The target is an HTH domain-containing protein of the Cro/C1 type from Desulfonema limicola, and the binder is a nanobody.

Target sequence: MVKFNLKKLISEQEFKEKRRISVREISEITGISKTTLSLIANSKGDYKTNSENIEKLCQYFNCTPNDLMTIVPDPPDGGEQREGEKVK

Starting nanobody sequence: QVQLVESGGGLVQAGASLRLSCAASGSIANDRSSIFGWYRQAPGKQRELVAAILEKLGTTNYADSVKGRFTISRDRAKNMVYLQMNSLKPEDTAVYYCNFRAVYGGGAEHSWGQGTQVTVSS

Predicted starting complex, target first:
């Protein structure tokens, strides 16, 4: 799954610029809809976006995809329980 | 420390064209991470984004109200940002501001120009 670090990047940018930065401002500058930005910001690894949005956000924050994205483990399958494999 | 100076405003008739210029000074103004924008503020209204250019790849965005009529462009050699405004309408009347933003190593910069008045008469 892919987790996005958009909230972290916004907070860091606010610190550097010493002001609040709204999702609306990012939306207007990048052309990414406010709805899409909110989905990215609140994703817990279940939201998928396209490479164009990743590129625009990396331009906006002057960062790399690695700064914006973290690969996290998928949830375990229902049949691959830890107790069934090793602890037994 | 980027300084921005706008020019090219004036009084024109509806349907006319104007080109606004923004002179940027300072070495960081040519950083490829730079974002330039044109904003406008009409009397009694909040300042709004009109156009932005994300310099790294030249990506541009426009407010819906100006799409197809306005064009933002960048001349890096002259340190200039332009706003070509075609088919002007009375509702485009506002003070237009140039804006610069960059994020670099240990900091960021966010600068505004003084503004240039555009008045479109019917």

Structures and outcomes alike are computed, not measured: the effects described here are likely, but they remain unverified predictions from a structural model. Residues are numbered sequentially along each chain.

## Step 1: CDR2 and CDR3

Q: The starting nanobody is the first running best. L54H/L57F/T59A changes three residues in CDR2, and A108P changes one in CDR3. How does the set compare?

A: It is a much poorer predicted binder, so the running best stays as it is. In the starting design, the nanobody's Leu54 packs against the target's Ile29 and Gln59, Leu57 lies against Glu55 and Gln59, and Thr59 hydrogen-bonds to Gln59. Ala108 only grazes Lys16 and Glu17. With the substitutions, the model no longer settles on a clear way of docking, so no new contacts can be read. One likely contributor is His54, which puts a polar ring where a greasy side chain sat against Ile29.

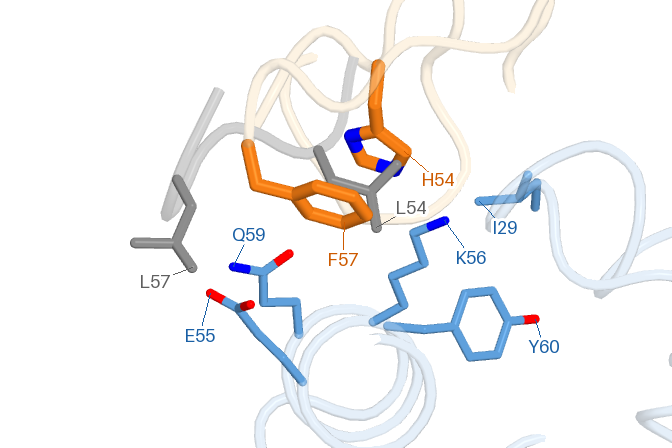
Close-up of L54H and L57F, with the old side chains in gray, the new ones in orange and target residues Ile29, Glu55, Lys56, Gln59 and Tyr60 in blue. Only one of the repeated predictions is pictured each time, with dashes for its possible hydrogen bonds; the text counts only contacts that most of the models share.

## Step 2: CDR2 and CDR3

Q: L54M/T60P alters CDR2, while V103L/A108G alters CDR3. What is the expected effect on the running best?

A: Predicted binding is weaker, and the set is dropped. Leu54 starts with its packing on target Ile29 and Gln59. Val103 packs on Gln13 and Asn62 and also holds Asn62 through a backbone hydrogen bond. Thr60 has no lasting contact, and Ala108 has only a glancing one. The variant's docking is too uncertain to show what replaces these. Leu103 is bulkier than Val, which may disturb a close fit, but four substitutions arrive together and none can be singled out.

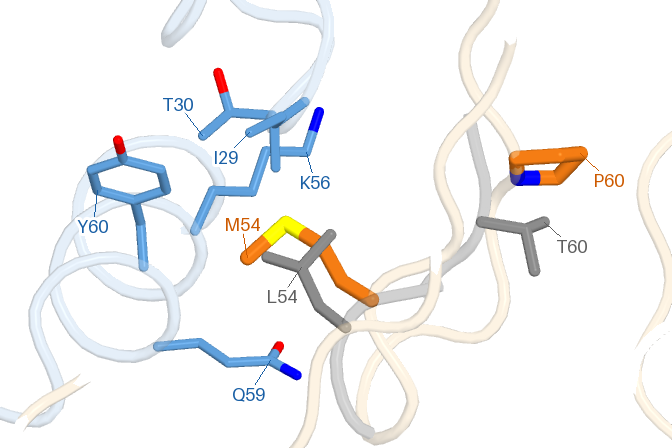
Close-up of L54M and T60P, with target residues Ile29, Thr30, Lys56, Gln59 and Tyr60.

## Step 3: CDR2 and CDR3

Q: A52V/L57N/T59S falls in CDR2 and Y104T in CDR3. Is this combination expected to help or hurt?

A: It is expected to hurt badly, and the running best is kept. Ala52 packs on the target's Ile29, Leu57 on Glu55 and Gln59, and Thr59 hydrogen-bonds to Gln59; Tyr104 makes only slight contact with Asn62. The model offers no dependable interface for the variant. Asn57 probably contributes, since it swaps a greasy side chain for a polar one at a packing position.

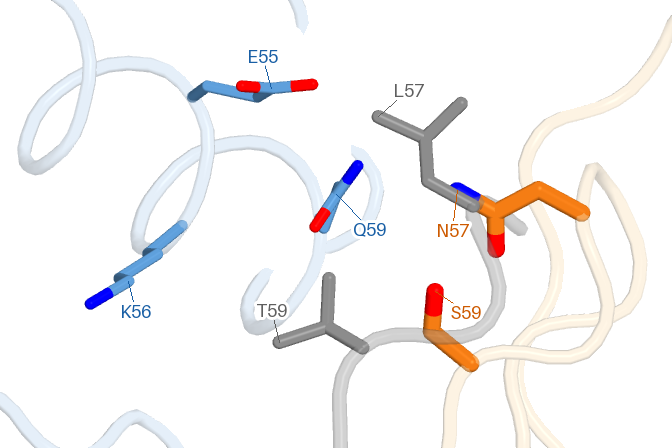
Close-up of L57N and T59S, with target residues Glu55, Lys56 and Gln59.

## Step 4: CDR2

Q: L54I/T59S makes two conservative changes in CDR2. How does it fare?

A: It is a better predicted binder, and both substitutions enter the running best. Ile54 packs on target Lys56 and Gln59, where Leu54 had packed on Ile29 and Gln59. Ser59 loses the hydrogen bond Thr59 made to Gln59 and merely skims Lys56. Elsewhere, the nanobody's Ser33 in CDR1 gains hydrogen bonds to Gln59, to that residue's backbone and to Asn62. These new polar contacts may outweigh the one lost, though the two substitutions cannot be separated.

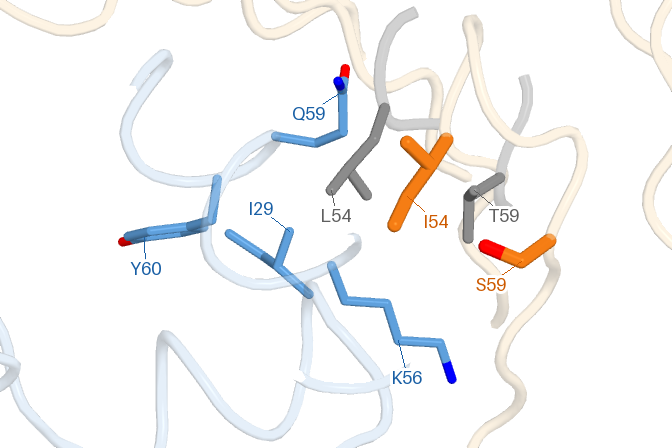
Close-up of L54I and T59S, with target residues Ile29, Lys56, Gln59 and Tyr60.

## Step 5: CDR1 and CDR2

Q: D31Q/S33V/I35T changes three CDR1 residues, and S59P changes one in CDR2. Where does this leave the design?

A: About where it was: the set is predicted to be harmless but no improvement, so it is not carried forward. Val33 still packs on the target's Asn62 but gives up Ser33's hydrogen bonds to Gln59 and Asn62, as expected for a side chain with no polar group. Thr35 keeps the packing on Ile29. Gln31 and Pro59 have no lasting contact. In partial exchange, the nanobody's Tyr39 hydrogen-bonds to Glu28 and Thr60 to the backbone of Ile29. Ile54 shifts from Lys56 and Gln59 to Ile29, and Val103 loses its backbone hydrogen bond to Asn62.

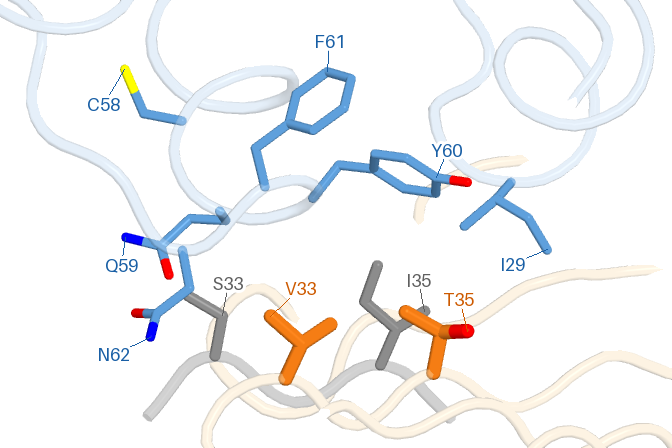
Close-up of S33V and I35T, with target residues Ile29, Cys58, Gln59, Tyr60, Phe61 and Asn62.

## Step 6: CDR1 and CDR3

Q: D31Y puts an aromatic ring in CDR1, and A102L enlarges a side chain in CDR3. What does the model expect?

A: A large loss of affinity; the running best is unchanged. Before the step, Asp31 has only a fleeting contact with the target's Asn62, and Ala102 has none that lasts. Afterwards the docking is unresolved. The known contacts do not explain so large a drop.

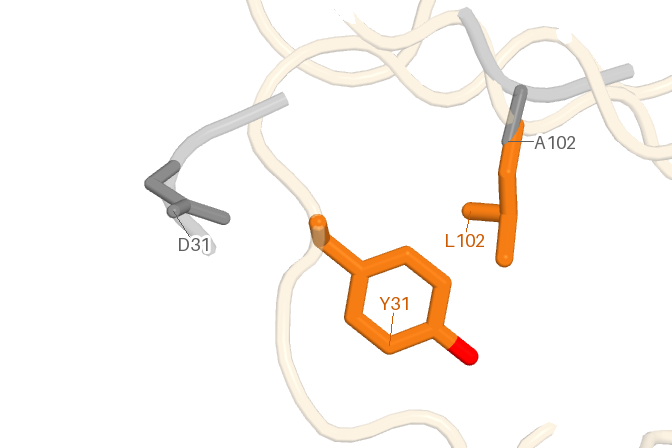
Close-up of D31Y and A102L, with the variant laid onto the earlier design's pose and no target residue close enough to be drawn.

## Step 7: CDR2 and CDR3

Q: N61L lies in CDR2, and V103H/G105S/G107H lies in CDR3. How does the combination rank?

A: Far below the running best, which stands; the set is predicted to be strongly harmful. In the running best, Asn61 hydrogen-bonds to the backbone of target Glu28 and packs on Gly31. Val103 packs on Asn62 and forms a backbone hydrogen bond to it, while Gly105 and Gly107 lightly touch Lys16. No reliable arrangement emerges for the variant. Leu61 has no polar group to replace Asn61's hydrogen bond, which plausibly contributes.

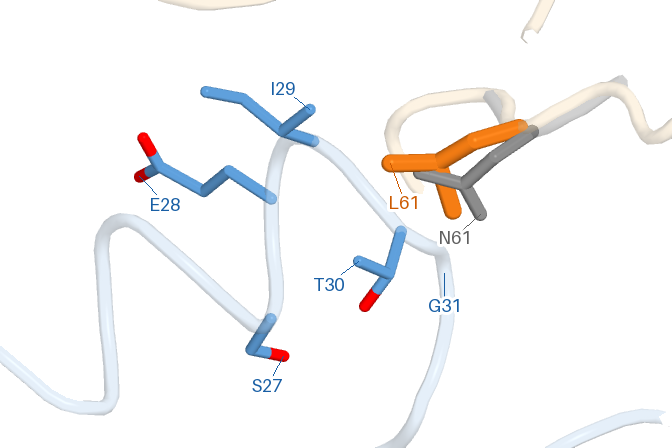
Close-up of N61L, with the variant laid onto the earlier design's pose and target residues Ser27, Glu28, Ile29, Thr30 and Gly31.

## Step 8: CDR1 and CDR3

Q: A29V changes CDR1, and V103L/G105Y/A108G changes CDR3. Does the set strengthen the design?

A: No, predicted binding is much weaker, and nothing is carried forward. Ala29 has no steady partner. Val103 has its packing and backbone hydrogen bond at the target's Asn62, Gly105 lies at the edge of contact with Lys16, and Ala108 packs on Glu17. The variant's interface cannot be read with confidence. Tyr105 may be too bulky for a place where glycine only just meets the target.

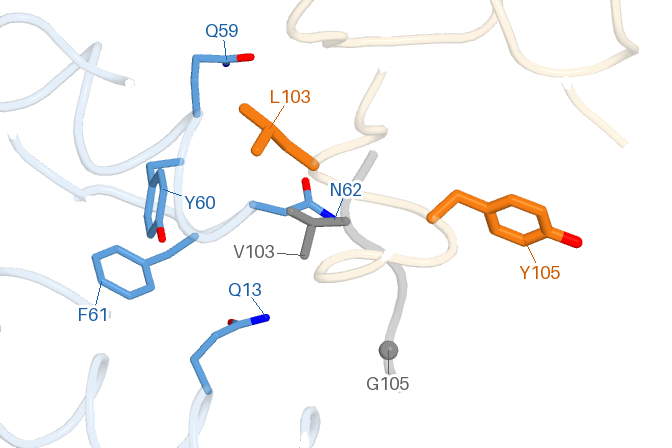
Close-up of V103L and G105Y, with the variant laid onto the earlier design's pose and target residues Gln13, Gln59, Tyr60, Phe61 and Asn62.

## Step 9: CDR1 and CDR3

Q: S34G trims a CDR1 side chain, and A102L enlarges one in CDR3. What follows?

A: A much poorer predicted binder, leaving the running best in place. Neither Ser34 nor Ala102 has a lasting contact with the target beforehand, and the model finds no trustworthy docking afterwards. The contacts therefore give no reason for the result, nor any way to divide it between the two.

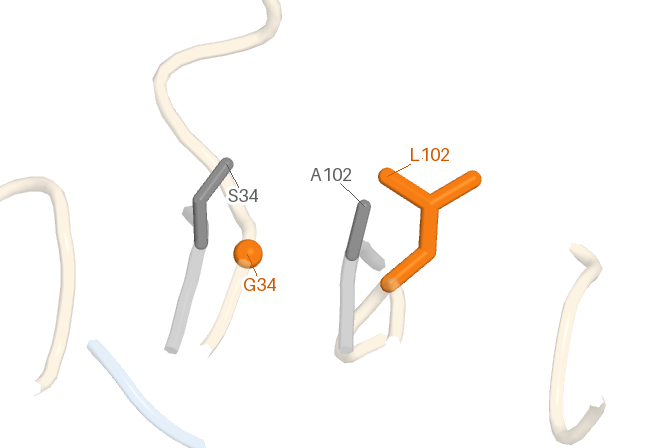
Close-up of S34G and A102L, with no target residue close enough to be drawn.

## Step 10: CDR1, CDR2 and CDR3

Q: S33N is in CDR1, E55V/K56R in CDR2 and G105R in CDR3. How do they do together?

A: They are expected to reduce affinity, so the running best remains. Asn33 still packs on target Asn62 but loses Ser33's hydrogen bonds to Gln59 and Asn62. Arg56 packs on Gln59 as Lys56 did, and position 55 has no steady contact either way. Ile54 no longer packs on Lys56, although the nanobody's His110 gains packing and a hydrogen bond at Arg19. Gly105 had skimmed Lys16; Arg105 has no lasting contact, perhaps because two positive charges repel.

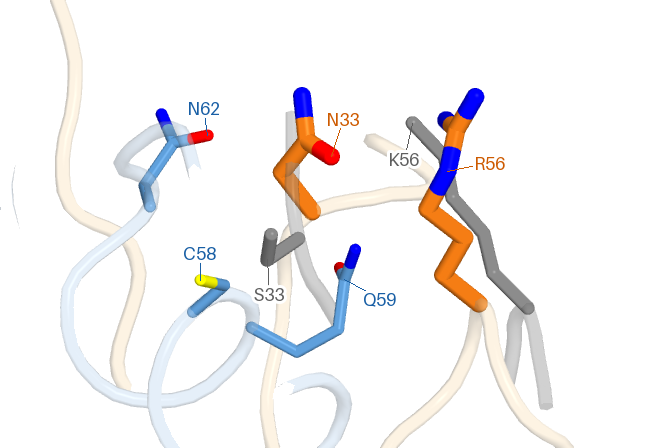
Close-up of S33N and K56R, with target residues Cys58, Gln59 and Asn62.

## Step 11: CDR3

Q: V103N/G105W brings an amide and a large aromatic ring into CDR3. Is that an improvement?

A: It is a poorer predicted binder, and the running best is retained. Yet Asn103 keeps the backbone hydrogen bond and packing at the target's Asn62 and adds hydrogen bonds to Gln13 and the backbone of Tyr60. The nanobody's Arg101 gains a salt bridge with Glu25, and its hydrogen bond to Tyr60 moves from backbone to side chain. Trp105 loses even the light touch on Lys16. The contacts alone do not explain the decline: more hydrogen bonds do not guarantee a better prediction.

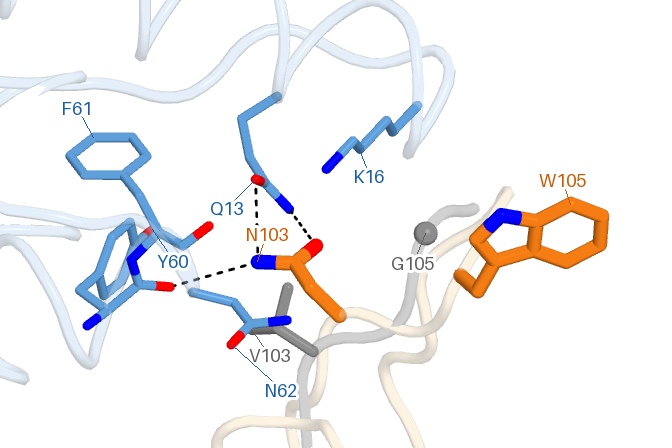
Close-up of V103N and G105W, with target residues Gln13, Lys16, Tyr60, Phe61 and Asn62.

## Step 12: CDR1, CDR2 and CDR3

Q: I28L/S33G changes CDR1, E55V changes CDR2 and G105D changes CDR3. What is the verdict?

A: Predicted binding is stronger, and all four substitutions join the running best. Gly33 gives up Ser33's side-chain hydrogen bonds and its packing, but its backbone hydrogen-bonds to the target's Gln59. Nearby, the nanobody's Arg32 gains hydrogen bonds to Asn62 and the backbone of Cys63. Positions 28 and 55 have no steady contact before or after. Asp105 stays only in passing contact with Lys16, where its negative charge may suit the lysine's positive one. The gain belongs to the set, not to any one member.

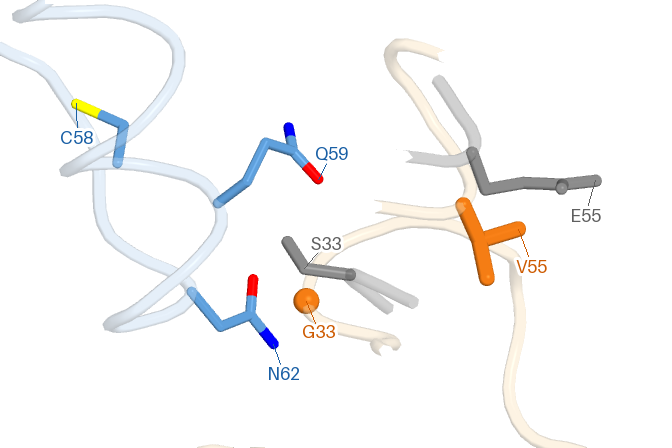
Close-up of S33G and E55V, with target residues Cys58, Gln59 and Asn62.

## Step 13: CDR2 and CDR3

Q: N61T substitutes one polar residue for another in CDR2, and G107N adds a side chain in CDR3. Is the pair tolerated?

A: It is not: the pair is predicted to be very harmful, and the running best holds. Asn61 had hydrogen-bonded to the backbone of target Glu28 and packed on Gly31, while Gly107 had brushed Lys16. The variant has no well-defined interface. Thr61 is polar but smaller than Asn and lacks its amide, so it may not replace the lost contacts.

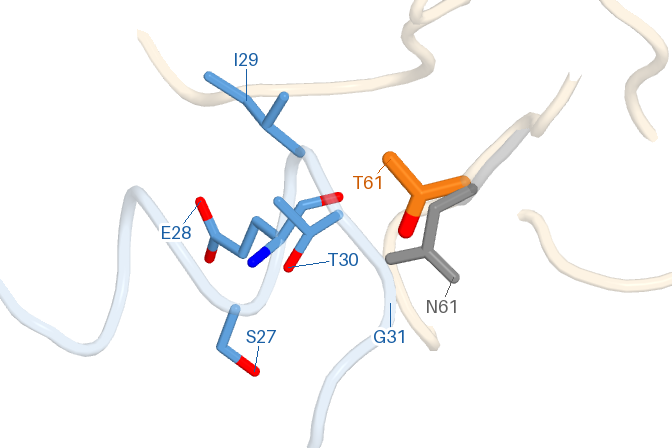
Close-up of N61T, with the variant laid onto the earlier design's pose and target residues Ser27, Glu28, Ile29, Thr30 and Gly31.

## Step 14: CDR2 and CDR3

Q: N61L is in CDR2 and H110Y in CDR3. What is the effect?

A: Affinity is expected to fall sharply, so neither substitution is kept. Asn61 holds the backbone of the target's Glu28, and His110 hydrogen-bonds to Glu17. Both contacts become unreadable because the model cannot place the variant securely. Leu61 again lacks the polar group needed for a side-chain hydrogen bond, a plausible part of the loss, but H110Y may matter as well.

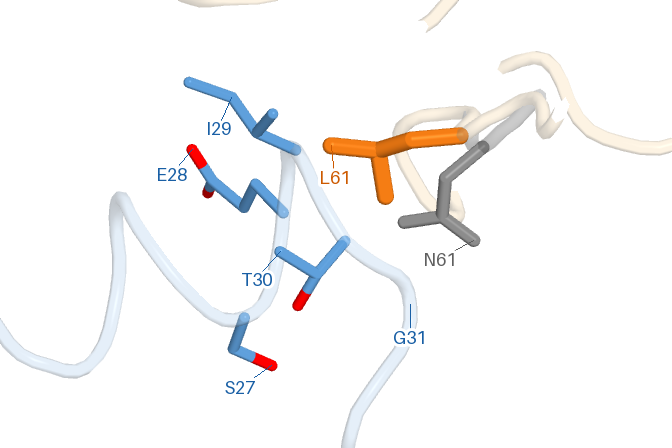
Close-up of N61L, with the variant laid onto the earlier design's pose and target residues Ser27, Glu28, Ile29, Thr30 and Gly31.

## Step 15: CDR2 and CDR3

Q: S59E and G107D each introduce a negative charge, one in CDR2 and one in CDR3. Do they help?

A: They are expected to hurt, and the running best is unchanged. Glu59 does form a salt bridge with target Lys56 and packs on it, where Ser59 scarcely made contact. Asp107 meets Lys16 as slightly as Gly107 did. The nanobody's Asn61 moves its hydrogen bonding from the backbone of Glu28 to those of Ile29 and Thr30, and Val103 gains packing on Phe61. These contacts do not account for the poorer result.

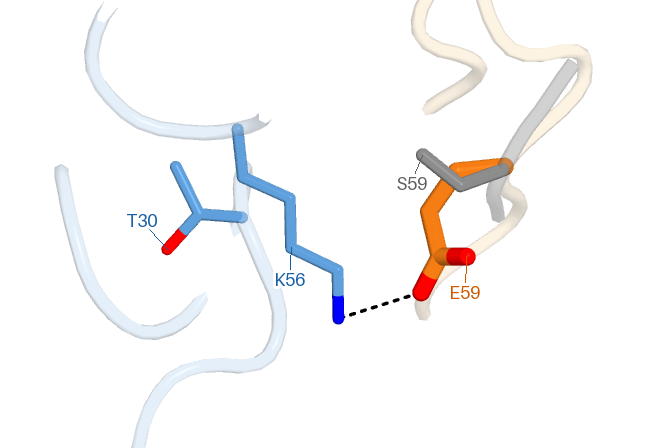
Close-up of S59E, with target residues Thr30 and Lys56.

## Step 16: CDR3

Q: R101K/V103I/Y104R/A108T rewrites four CDR3 positions. How does the new loop compare?

A: It is a poorer predicted binder, and the running best is kept. Lys101 keeps the positive charge, but its salt bridge moves from target Glu17 to Glu25, and it loses Arg101's packing on Tyr60. Ile103 keeps the backbone hydrogen bond to Asn62 and packs on Gln13 and Phe61. Arg104 has only a marginal contact with Asn62. Thr108 adds hydrogen bonds to Gln13 and Glu17, while His110 loses its own to Glu17. Lys is slimmer than Arg, with fewer polar groups, which may explain part of the loss.

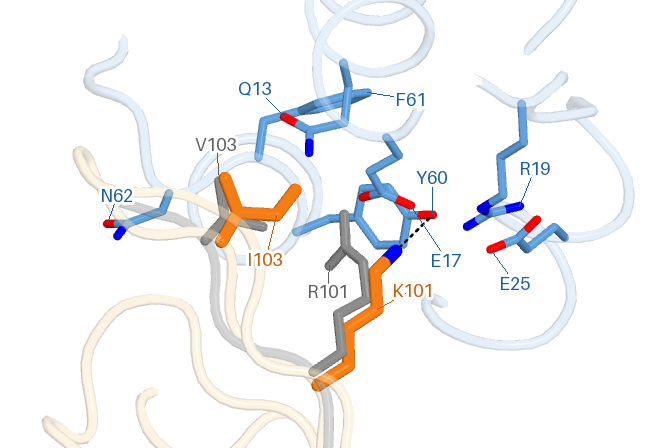
Close-up of R101K and V103I, with target residues Gln13, Glu17, Arg19, Glu25, Tyr60, Phe61 and Asn62.

## Step 17: CDR3

Q: A102L/Y104I places two greasy side chains in CDR3. What does the model predict?

A: The pair is predicted to be helpful, and both substitutions join the running best. Leu102 packs on the target's Asn62, where Ala102 had no steady contact; its larger side chain probably allows this. Ile104 gives up Tyr104's faint contacts with Lys16 and Asn62. Val103 gains packing on Phe61, and Gly107 forms a backbone hydrogen bond to Gln13, while the nanobody's Lys56 stops packing on Gln59. A102L also appears in the losing sets of steps 6 and 9, so its value seems to depend on its companions.

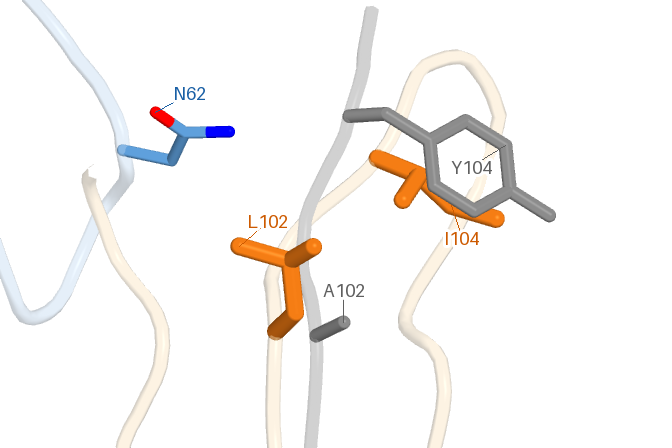
Close-up of A102L and Y104I, with target residue Asn62.

## Step 18: CDR1

Q: D31Y/S34G changes two CDR1 positions. Does the running best gain from them?

A: It does not; predicted binding is weaker, and the pair is set aside. Tyr31 finds no lasting contact, and Gly34 loses Ser34's slight one with target Gln59. Other losses are clearer: Gly33's backbone hydrogen bond to Gln59, Ala52's packing on Ile29 and Leu102's on Asn62. Lys56 regains its packing on Gln59. Losing these contacts plausibly outweighs that gain.

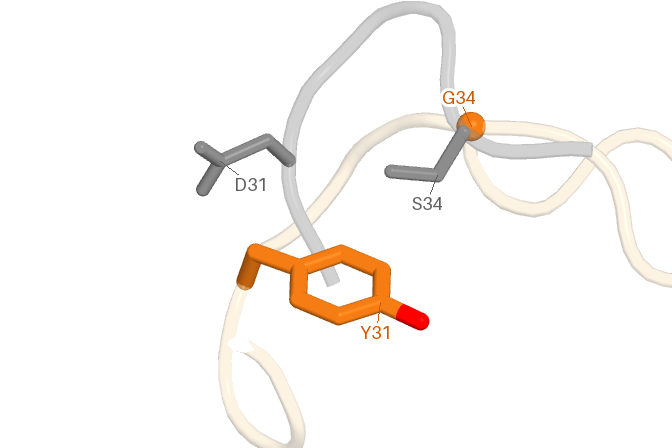
Close-up of D31Y and S34G, with no target residue close enough to be drawn.

## Step 19: CDR2 and CDR3

Q: A52S/L57W is in CDR2 and L102Y/G106Q in CDR3. How does this set perform?

A: It is a far poorer predicted binder, so the running best stands. Ala52 had packed on the target's Ile29, Leu57 on Glu55, Lys56 and Gln59, and Leu102 on Asn62, with Gly106 just meeting Lys16. The model cannot define the new interface. Trp57 is much larger than Leu and may not fit the same space, though any of the four could contribute.

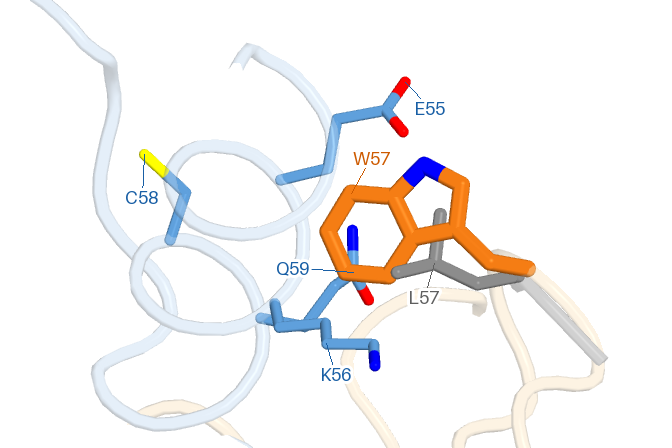
Close-up of L57W, with the variant laid onto the earlier design's pose and target residues Glu55, Lys56, Cys58 and Gln59.

## The final design

The overall best is the design from step 17, a far better predicted binder than the start. It carries I28L/S33G/L54I/E55V/T59S/A102L/Y104I/G105D.

Final nanobody sequence: QVQLVESGGGLVQAGASLRLSCAASGSLANDRGSIFGWYRQAPGKQRELVAAIIVKLGSTNYADSVKGRFTISRDRAKNMVYLQMNSLKPEDTAVYYCNFRLVIDGGAEHSWGQGTQVTVSS

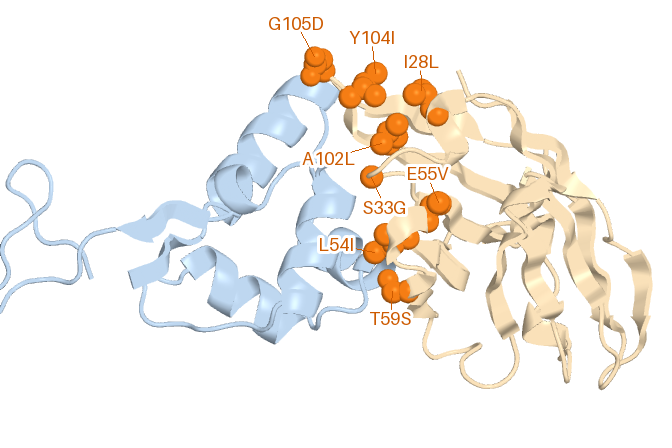
The whole final complex, with the target in pale blue, the binder in pale orange and the side chains that differ from the start as orange spheres.

## What this target wants from a binder

The predictions favor a nanobody that combines greasy packing with a few well-placed polar contacts. In CDR2, keep a small Ala52 against target Ile29, Ile54 against Lys56 and Gln59, and Leu57 against Glu55, Lys56 and Gln59. Polar Asn and bulky aromatic replacements at 57 all appear in losing sets. Keep Asn61 too: every set with Leu or Thr there does much worse.

In CDR3, keep Arg101 for Glu17 and Tyr60, Val103 for Gln13, Phe61 and Asn62, and His110 for Glu17. No set that changes any of these three improves the design. Ala108 and Gly107 also look best left alone. Leu102 can add packing on Asn62 in the right setting. At 105, Asp appears in a winning set, while Ser, Tyr, Arg and Trp appear only in losing ones.

In CDR1, Gly33 works alongside Arg32, which reaches Asn62. Avoid Tyr31 and Gly34, which appear only in losing sets. Finally, do not judge a substitution by its new bonds alone: the added salt bridge at 59 and the extra hydrogen bonds at 103 both come with poorer predictions. Because every step combines substitutions, these lessons about single positions remain tentative.